# Editing a nanobody against a bacterial disulfide reductase

The target was a bacterial disulfide reductase, possibly a single domain of it. The binding site comprised two helical stretches and neighbouring loops, and the binder was a 121-residue nanobody. All structures and outcomes here are computed predictions, untested by experiment.

Target sequence: MTRPVRILYCHCAYARVVPEKVKEEVLQKLSESGVAFDAVADLCEMSARRDPALQRIAEAGAVKIAACYPRAVRWLFSAGQAPLQEGVEVLNMRVESADSVVNSLLGEGSPQEVKS

Starting binder: QVQLVETGGGLVQPGGSLRLSCAASGFTFSESDMGWARQVPGKGLEWVSYIAPDGGALYQDSVKGRFTISRDNAKSTVYLQMNSLKPEDTAVYYCATLQGYGDGYYGELSWGQGTQVTVSS

Backbone model:
């Protein structure tokens, strides 16, 4: 059984609205944490192309997403015909420190281990 | 009841400009997230641009630098200024807002009827 998406990091490669230092530090710290996470280049581009991965992410339920504008992220998922559930948390890398974002991503108990 | 009405579409030559307008009613416009999507002939609907209540904007990469989204809260209107138009911009353009269940921005988009933009020599 493939693991559900629990932590999603958006690099915002094309939108470029997130400070470079913050997003790079978040990615580095997530990579060093030992906790499984998924990464995407840019949710804006995924929404524009209606990438099927949006549906898989939305179906995961209690996913935590590090990205730009929380309300914009919800808008983008809905525009991609994959509206996010109410319990989804979006962390705003535009205004939060990298440490704050990472602590929130990891701090409500570690995501369940991915079994191989 | 949410109503969104797009105007300003038409036929334009490559390199030309158009300004789309979306008149909104039936919700608190000044607190809403607005955006544009387009339906390219023979392809699915694709997101184009987004604007937050405070004016923060996002664009898909293919239109960045050519399109500008803006809003006038006093007129409950969102705009899309389209410059340097290309044949691949030909589409029906739809205005949209996100309506949530109860109190939030959780749910499906509400769409307008669309306005045709055709870029052709």
């Amino acid at each position: 059984m493939t693991r559900p998406v629990r932590i999603l990091y958006c690099h915002c490669a094309y939108a470029r609205v997130v400070p470079e230092k913050v997003k790079e530090e978040v990615l580095q710290k997530l990579s060093e944490s030992g906790v499984a996470f998924d990464a995407v280049a840019d949710l804006c581009e995924m929404s524009a192309r209606r990438d099927p991965a949006l549906q898989r992410i939305a179906e995961a339920g209690a996913v935590k997403i590090a990205a730009c504008y929380p309300r914009a992220v919800r808008w983008l998922f809905s525009a991609g015909q994959a509206p996010l559930q109410e319990g989804v948390e979006v962390l705003n890398m535009r205004v939060e420190s990298a440490d704050s974002v990472v602590n929130s991503l990891l701090g409500e108990g570690s995501p369940q281990e991915v079994k191989s | 009841q949410v109503q969104l009405v797009e105007t300003g579409g038409g036929l334009v030559q490559p390199g030309g400009s158009l300004r789309l307008s979306c008149a909104a009613s039936g919700f608190t416009f000044s607190e809403s997230d607005m955006g544009w999507a387009r339906q390219v002939p023979g392809k699915g609907l694709e997101w184009v641009s987004y604007i937050a209540p405070d004016g923060g904007a996002l664009y898909q990469d293919s239109v960045k630098g050519r399109f500008t989204i803006s809003r006038d809260n006093a007129k409950s209107t969102v705009y899309l200024q389209m410059n340097s138009l290309k044949p691949e911009d030909t589409a029906v353009y739809y205005c949209a807002t996100l309506q949530g269940y109860g109190d939030g921005y959780y749910g499906e988009l509400s769409w307008g009827q669309g306005t045709q933009v055709t870029v052709s020599s």

Numbering is sequential along each chain, without antibody-specific conventions. Initially, the binder's framework residue Trp47 lay against target Cys44, Ala48, Trp75 and Leu76, while its three binding loops (CDR1, CDR2 and CDR3) reached the surrounding surface. Each trial edited the binder and was compared with the reference, the best design up to that point.

## Trial 1: Leu98Phe and Leu109Met

With phenylalanine in place of Leu98 and methionine in place of Leu109, predicted binding fell sharply. Both CDR3 leucines had rested on target Trp75, with Leu98 also reaching Arg74 and Leu109 reaching Ser78 and Ala79. The variant could not be placed reliably, suggesting that shape mattered beyond hydrophobicity.

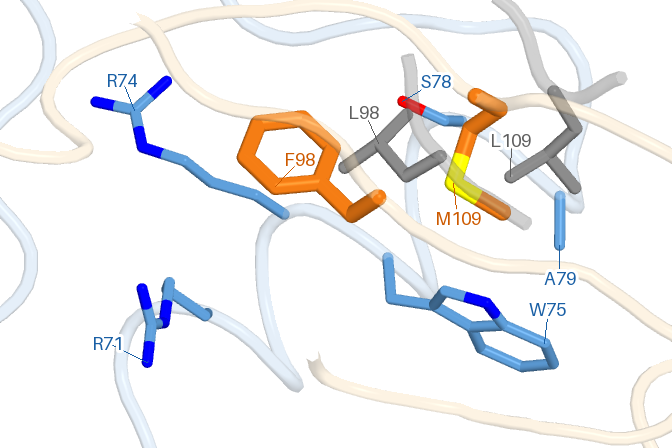
Leu98Phe and Leu109Met beside target Arg74, Trp75, Ser78 and Ala79, with old side chains gray, new ones orange and target residues blue. Throughout, dashed lines are the polar contacts of just the one model drawn; a bond that most other predictions lack is treated as absent in the text.

## Trial 2: Ala52Gly and Asp54Glu

The binder bearing glycine in place of Ala52 and glutamate in place of Asp54 outperformed the reference in the predictions and replaced it. Neither CDR2 position held a steady target contact before or after. Elsewhere, binder Asp33 gained packing against target Trp75, and binder Leu58 against Cys68 and Ala72, suggesting an indirect adjustment of the loop.

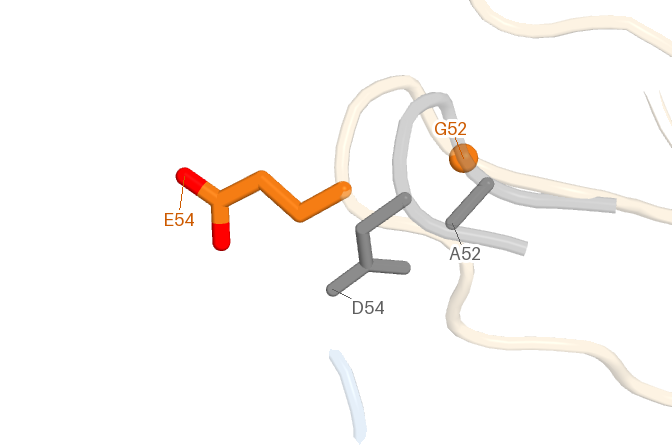
Ala52Gly and Asp54Glu, with no target residue close enough to draw.

## Trial 3: Pro53Gln and Ala57Met

Glutamine in place of Pro53, with methionine in place of Ala57, was predicted to be beneficial, and both were carried forward. In CDR2, Gln53 kept proline's packing against target Arg71 and added a hydrogen bond, which an amide can accept from arginine. Position 57 still only grazed target Val17 and Tyr69. Binder Asp33 exchanged packing on Trp75 for a backbone hydrogen bond, and Leu58 lost target Ala72.

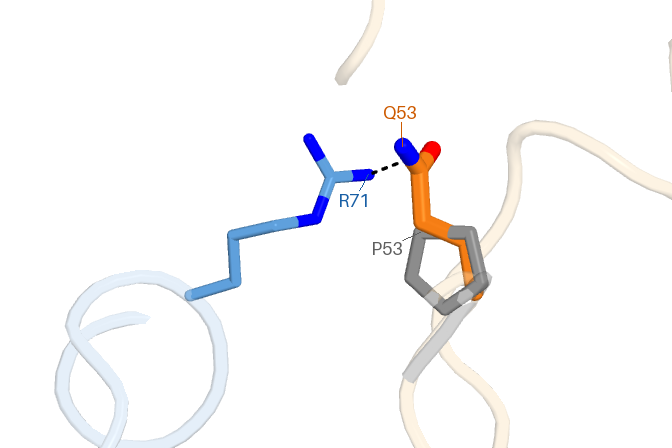
Pro53Gln beside target Arg71.

## Trial 4: Met34Ile and Leu58Ile

Calculations indicated that isoleucine in place of both Met34 and Leu58 strongly disfavored complex formation. Position 34, in CDR1, remained marginal to target Trp75. In CDR2, Ile58 kept target Cys44 and Tyr69 but lost Val17, perhaps because it branches nearer the backbone. Binder Asp33 lost its hydrogen bond to Trp75, and Ala96 its packing there.

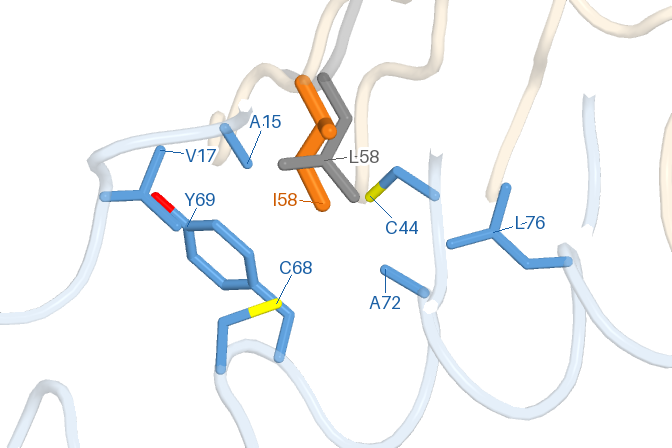
Leu58Ile among target Val17, Cys44 and Tyr69.

## Trial 5: Gln53Pro and Leu58Phe

With proline in place of Gln53 and phenylalanine in place of Leu58, predicted binding dropped steeply. No dependable pose emerged. Proline cannot make glutamine's hydrogen bond to target Arg71, and a rigid ring may have fitted poorly among target Val17, Cys44 and Tyr69.

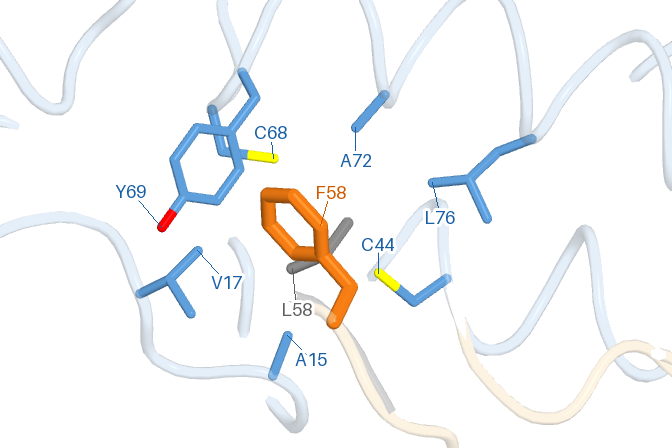
Leu58Phe laid onto the earlier pose, near target Val17, Cys44 and Tyr69.

## Trial 6: Gln99Leu and Tyr105Gly

The binder bearing leucine in place of Gln99 and glycine in place of Tyr105 was predicted to surpass the reference, and succeeded it. Position 99 made no steady contact either way, and Gly105 gave up tyrosine's slight touch on target Glu86. The contacts at these CDR3 positions did not explain the gain.

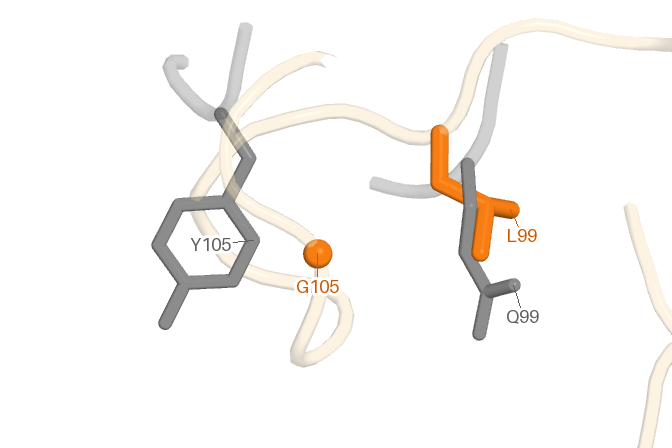
Gln99Leu and Tyr105Gly, with the old binder laid onto the new pose and no target residue close enough to draw.

## Trial 7: Leu58Phe and Tyr101Trp

Phenylalanine in place of Leu58, with tryptophan in place of Tyr101, was predicted to be highly detrimental. In the reference, CDR3's Tyr101 hydrogen-bonded to target Arg74 and lay against Glu86. Tryptophan lacks its hydroxyl, and both edits added bulk, but the uncertain pose left the cause open.

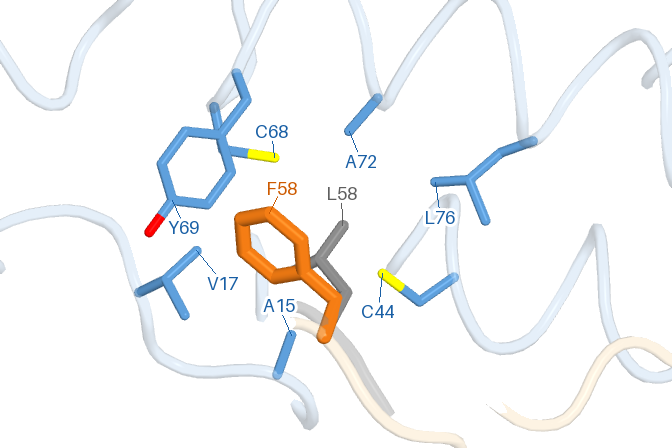
Leu58Phe laid onto the earlier pose, beside target Val17, Cys44 and Tyr69.

## Trial 8: Tyr50Arg and Leu58Tyr

Calculations indicated that arginine in place of Tyr50 and tyrosine in place of Leu58 together greatly hindered association. CDR2's Tyr50 had packed against target Ala72 and Trp75 and hydrogen-bonded to the Ala72 backbone. No reliable pose remained. Arginine brought positive charge near target Arg71, while Tyr58 may have crowded leucine's niche.

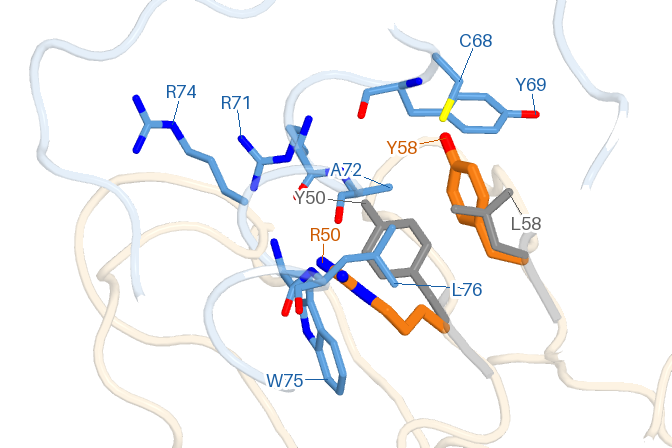
Tyr50Arg and Leu58Tyr laid onto the earlier pose, near target Tyr69, Arg71, Ala72 and Trp75.

## Trial 9: Leu58Tyr and Tyr101Phe

With tyrosine in place of Leu58 and phenylalanine in place of Tyr101, predicted binding declined severely. The binder's placement was unresolved. Crowding near target Cys44 and removal of the hydroxyl available to target Arg74 were both plausible causes.

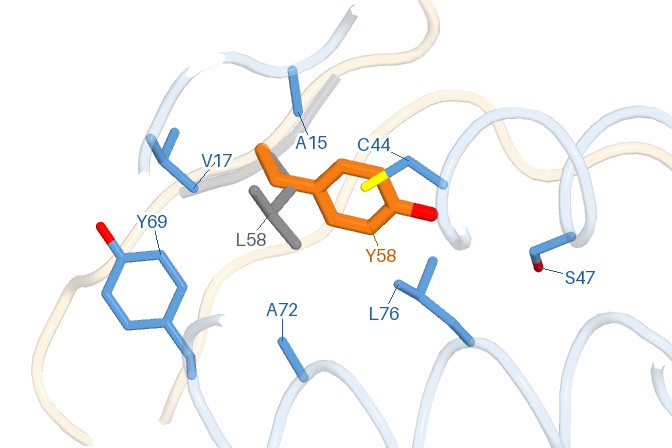
Leu58Tyr laid onto the earlier pose, near target Val17, Cys44 and Tyr69.

## Trial 10: Asp33Leu and Tyr101Asn

The binder bearing leucine in place of Asp33 and asparagine in place of Tyr101 fell far below the reference in the predictions. It had no trustworthy pose. Leucine cannot reproduce the salt bridge from CDR1's Asp33 to target Arg71, and asparagine may have been too short to reach target Arg74.

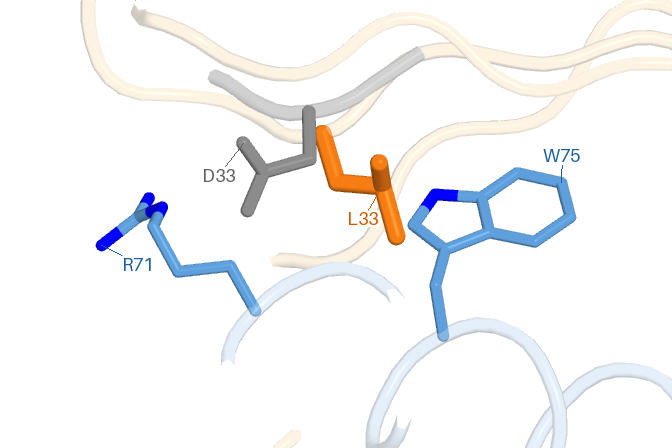
Asp33Leu laid onto the earlier pose, beside target Arg71 and Trp75.

## Trial 11: Met34Ile and Leu109His

Isoleucine in place of Met34, with histidine in place of Leu109, was computed to be very harmful. Position 34 still only brushed target Trp75. His109 kept target Ser78 but lost Trp75 and Ala79, consistent with a polar ring suiting that nonpolar surface poorly. Binder Ala96 also lost Trp75, and Gly107 its backbone hydrogen bond to Ser78.

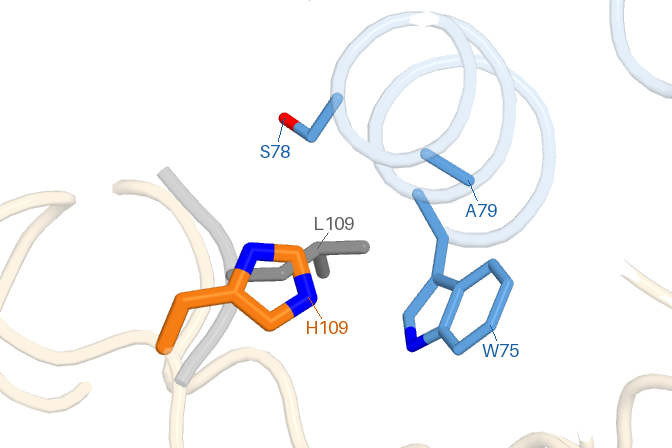
Leu109His beside target Trp75, Ser78 and Ala79.

## Trial 12: Tyr50Trp and Tyr101Phe

Calculations indicated that tryptophan in place of Tyr50 and phenylalanine in place of Tyr101 heavily disfavored the complex. Both edits preserved aromatic character but removed hydroxyls that probably supplied the hydrogen bonds to target Ala72 and Arg74. No clear pose was found.

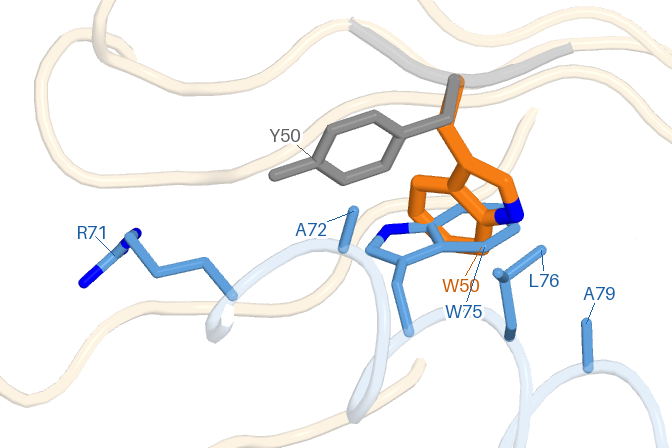
Tyr50Trp laid onto the earlier pose, near target Ala72 and Trp75.

## Trial 13: Gly35Ser and Thr97Ser

With serine in place of both Gly35 and Thr97, predicted binding was much weaker. These CDR1 and CDR3 residues had only skirted target Trp75, so their contacts did not explain the loss of a defined pose. A side chain at position 35 may have taken space that Trp75 needed.

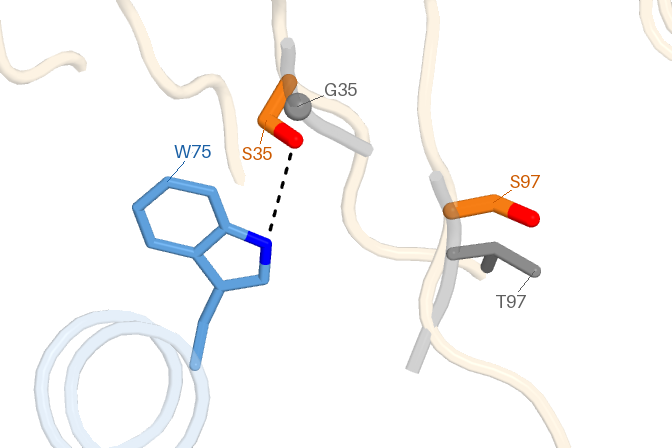
Gly35Ser and Thr97Ser near target Trp75.

## Trial 14: Met34Val and Tyr50Phe

The binder bearing valine in place of Met34 and phenylalanine in place of Tyr50 was predicted to trail the reference by a wide margin. Val34 stayed peripheral to target Trp75. Phe50 retained packing against target Ala72 and Trp75 but, lacking a hydroxyl, lost the hydrogen bond. Backbone hydrogen bonds from binder Asp33 to Trp75 and Asp61 to target Glu45 also disappeared, as did Leu58's packing on Cys44.

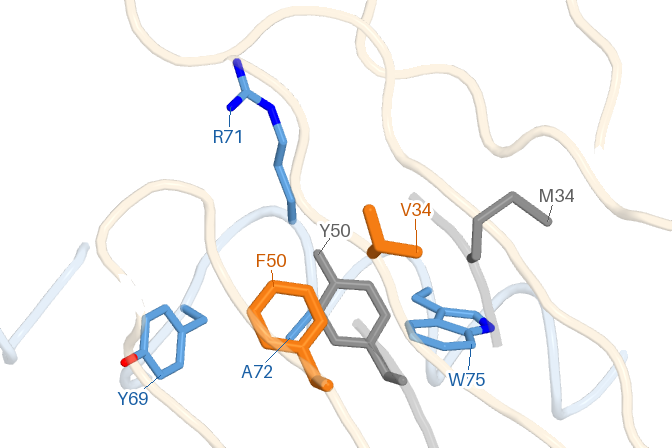
Met34Val and Tyr50Phe near target Ala72 and Trp75.

## Trial 15: Gln53Pro and Met57Thr

Proline in place of Gln53, with threonine in place of Met57, was predicted to be detrimental. Proline packed against target Arg71 without the hydrogen bond, and Thr57 only grazed target Val17 and Tyr69. Binder Leu58 regained target Ala72, but Tyr50 lost its hydrogen bond there. The missing polar contacts probably outweighed the added packing.

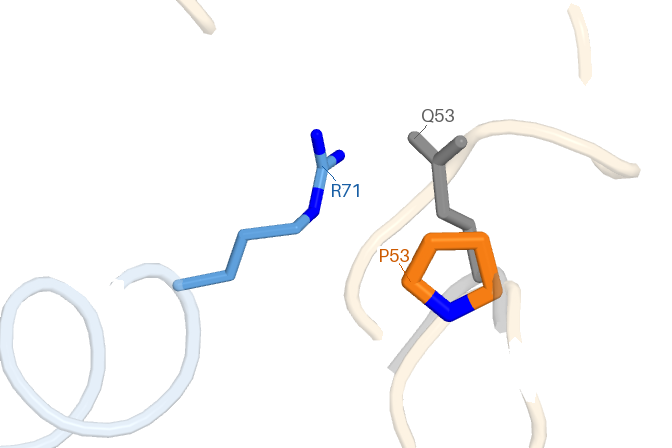
Gln53Pro beside target Arg71.

## Trial 16: Gly35Pro and Tyr101Gln

Calculations indicated that proline in place of Gly35 and glutamine in place of Tyr101 strongly opposed complex formation. The pose was indeterminate. Proline may have strained the backbone or crowded target Trp75, while glutamine offered no ring to lie against target Glu86.

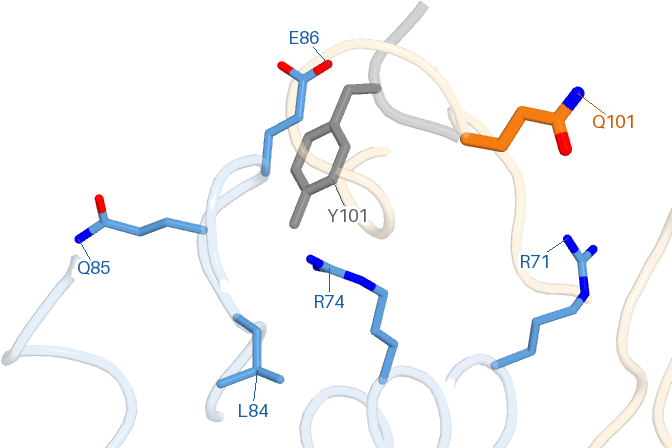
Tyr101Gln laid onto the earlier pose, near target Arg74 and Glu86.

## Trial 17: Leu58Ala and Leu98Phe

With alanine in place of Leu58 and phenylalanine in place of Leu98, predicted binding decreased greatly. No credible pose was obtained. Alanine probably underfilled the niche at target Val17, Cys44 and Tyr69, while phenylalanine may have overfilled that at Arg74 and Trp75.

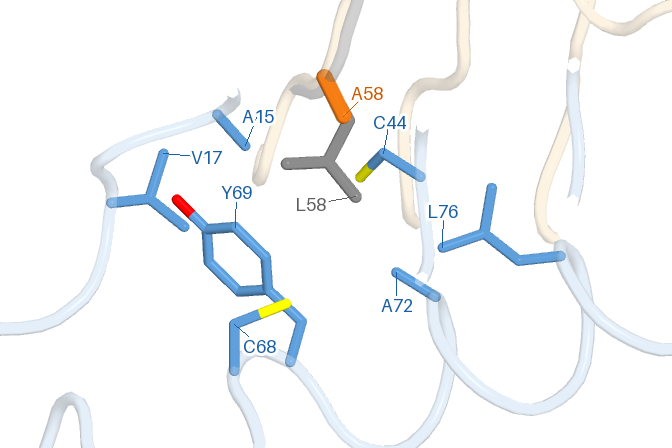
Leu58Ala laid onto the earlier pose, near target Val17, Cys44 and Tyr69.

## Trial 18: Asp33Asn and Leu58Gly

The binder bearing asparagine in place of Asp33 and glycine in place of Leu58 badly underperformed the reference in the predictions. Its position was uncertain. Asparagine kept aspartate's size without the charge that paired with target Arg71, and glycine left no side chain to pack against target Val17, Cys44 and Tyr69.

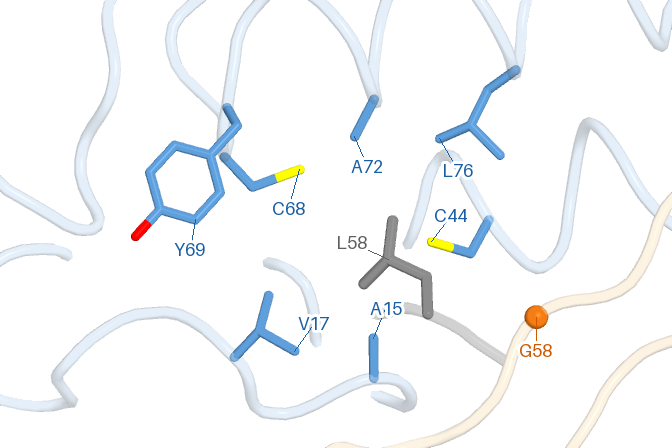
Leu58Gly near target Val17, Cys44 and Tyr69.

## Trial 19: Ala96Ser and Leu109Pro

Serine in place of Ala96, with proline in place of Leu109, was predicted to be severely damaging. Both CDR3 residues had packed against target Trp75, and the variant lacked a convincing pose. Serine added polarity beside the indole ring, and proline probably could not match leucine's reach.

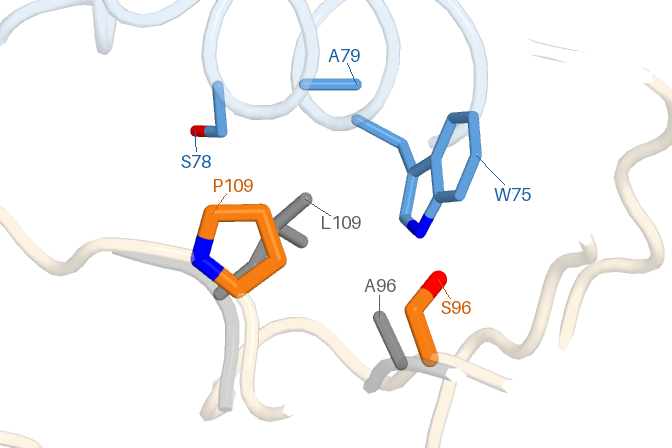
Ala96Ser and Leu109Pro near target Trp75, Ser78 and Ala79.

## The final design

The best design came from trial 6 and carried Gly52, Gln53, Glu54, Met57, Leu99 and Gly105. It was predicted to be far better than the start, with a confidently modelled interface.

Final binder: QVQLVETGGGLVQPGGSLRLSCAASGFTFSESDMGWARQVPGKGLEWVSYIGQEGGMLYQDSVKGRFTISRDNAKSTVYLQMNSLKPEDTAVYYCATLLGYGDGGYGELSWGQGTQVTVSS

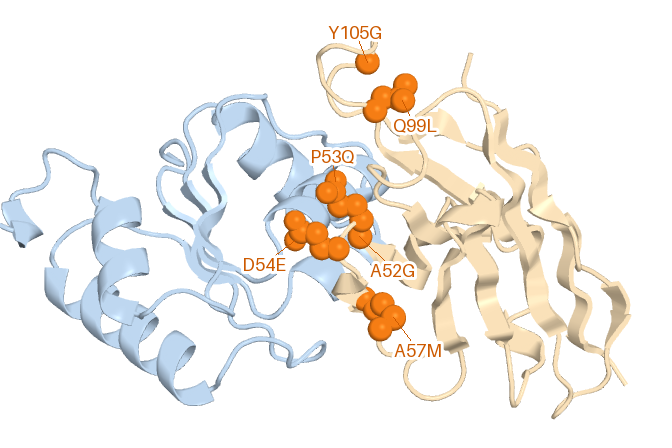
The final complex, with the target pale blue, the binder pale orange and side chains that differ from the start as orange spheres.

## What the predictions favored

Because edits came in pairs, each single-position preference is an inference. The predictions favored enclosing target Trp75 with the binder's aromatic Trp47 and Tyr50 and aliphatic Ala96, Leu98 and Leu109, with glycine nearby at position 35. Leucine at binder position 58 appeared to fit target Val17, Cys44 and Tyr69, as every variant with a larger, smaller or differently branched residue there fared much worse.

The target's arginines favored polar partners: a carboxylate at binder position 33 and an amide at 53 for Arg71, and tyrosine at 101 for Arg74. Tyrosine at 50 also supplied a hydrogen bond to the target's Ala72 backbone. Binder Glu31, Asp61, Lys64 and Gly107 added backbone hydrogen bonds but were never varied.

The predictions argued against neutralizing Asp33, removing either tyrosine hydroxyl, reshaping the contacting leucines or placing beta-branched residues at position 34. They favored edits at the loop margins that left the central packing residues in place.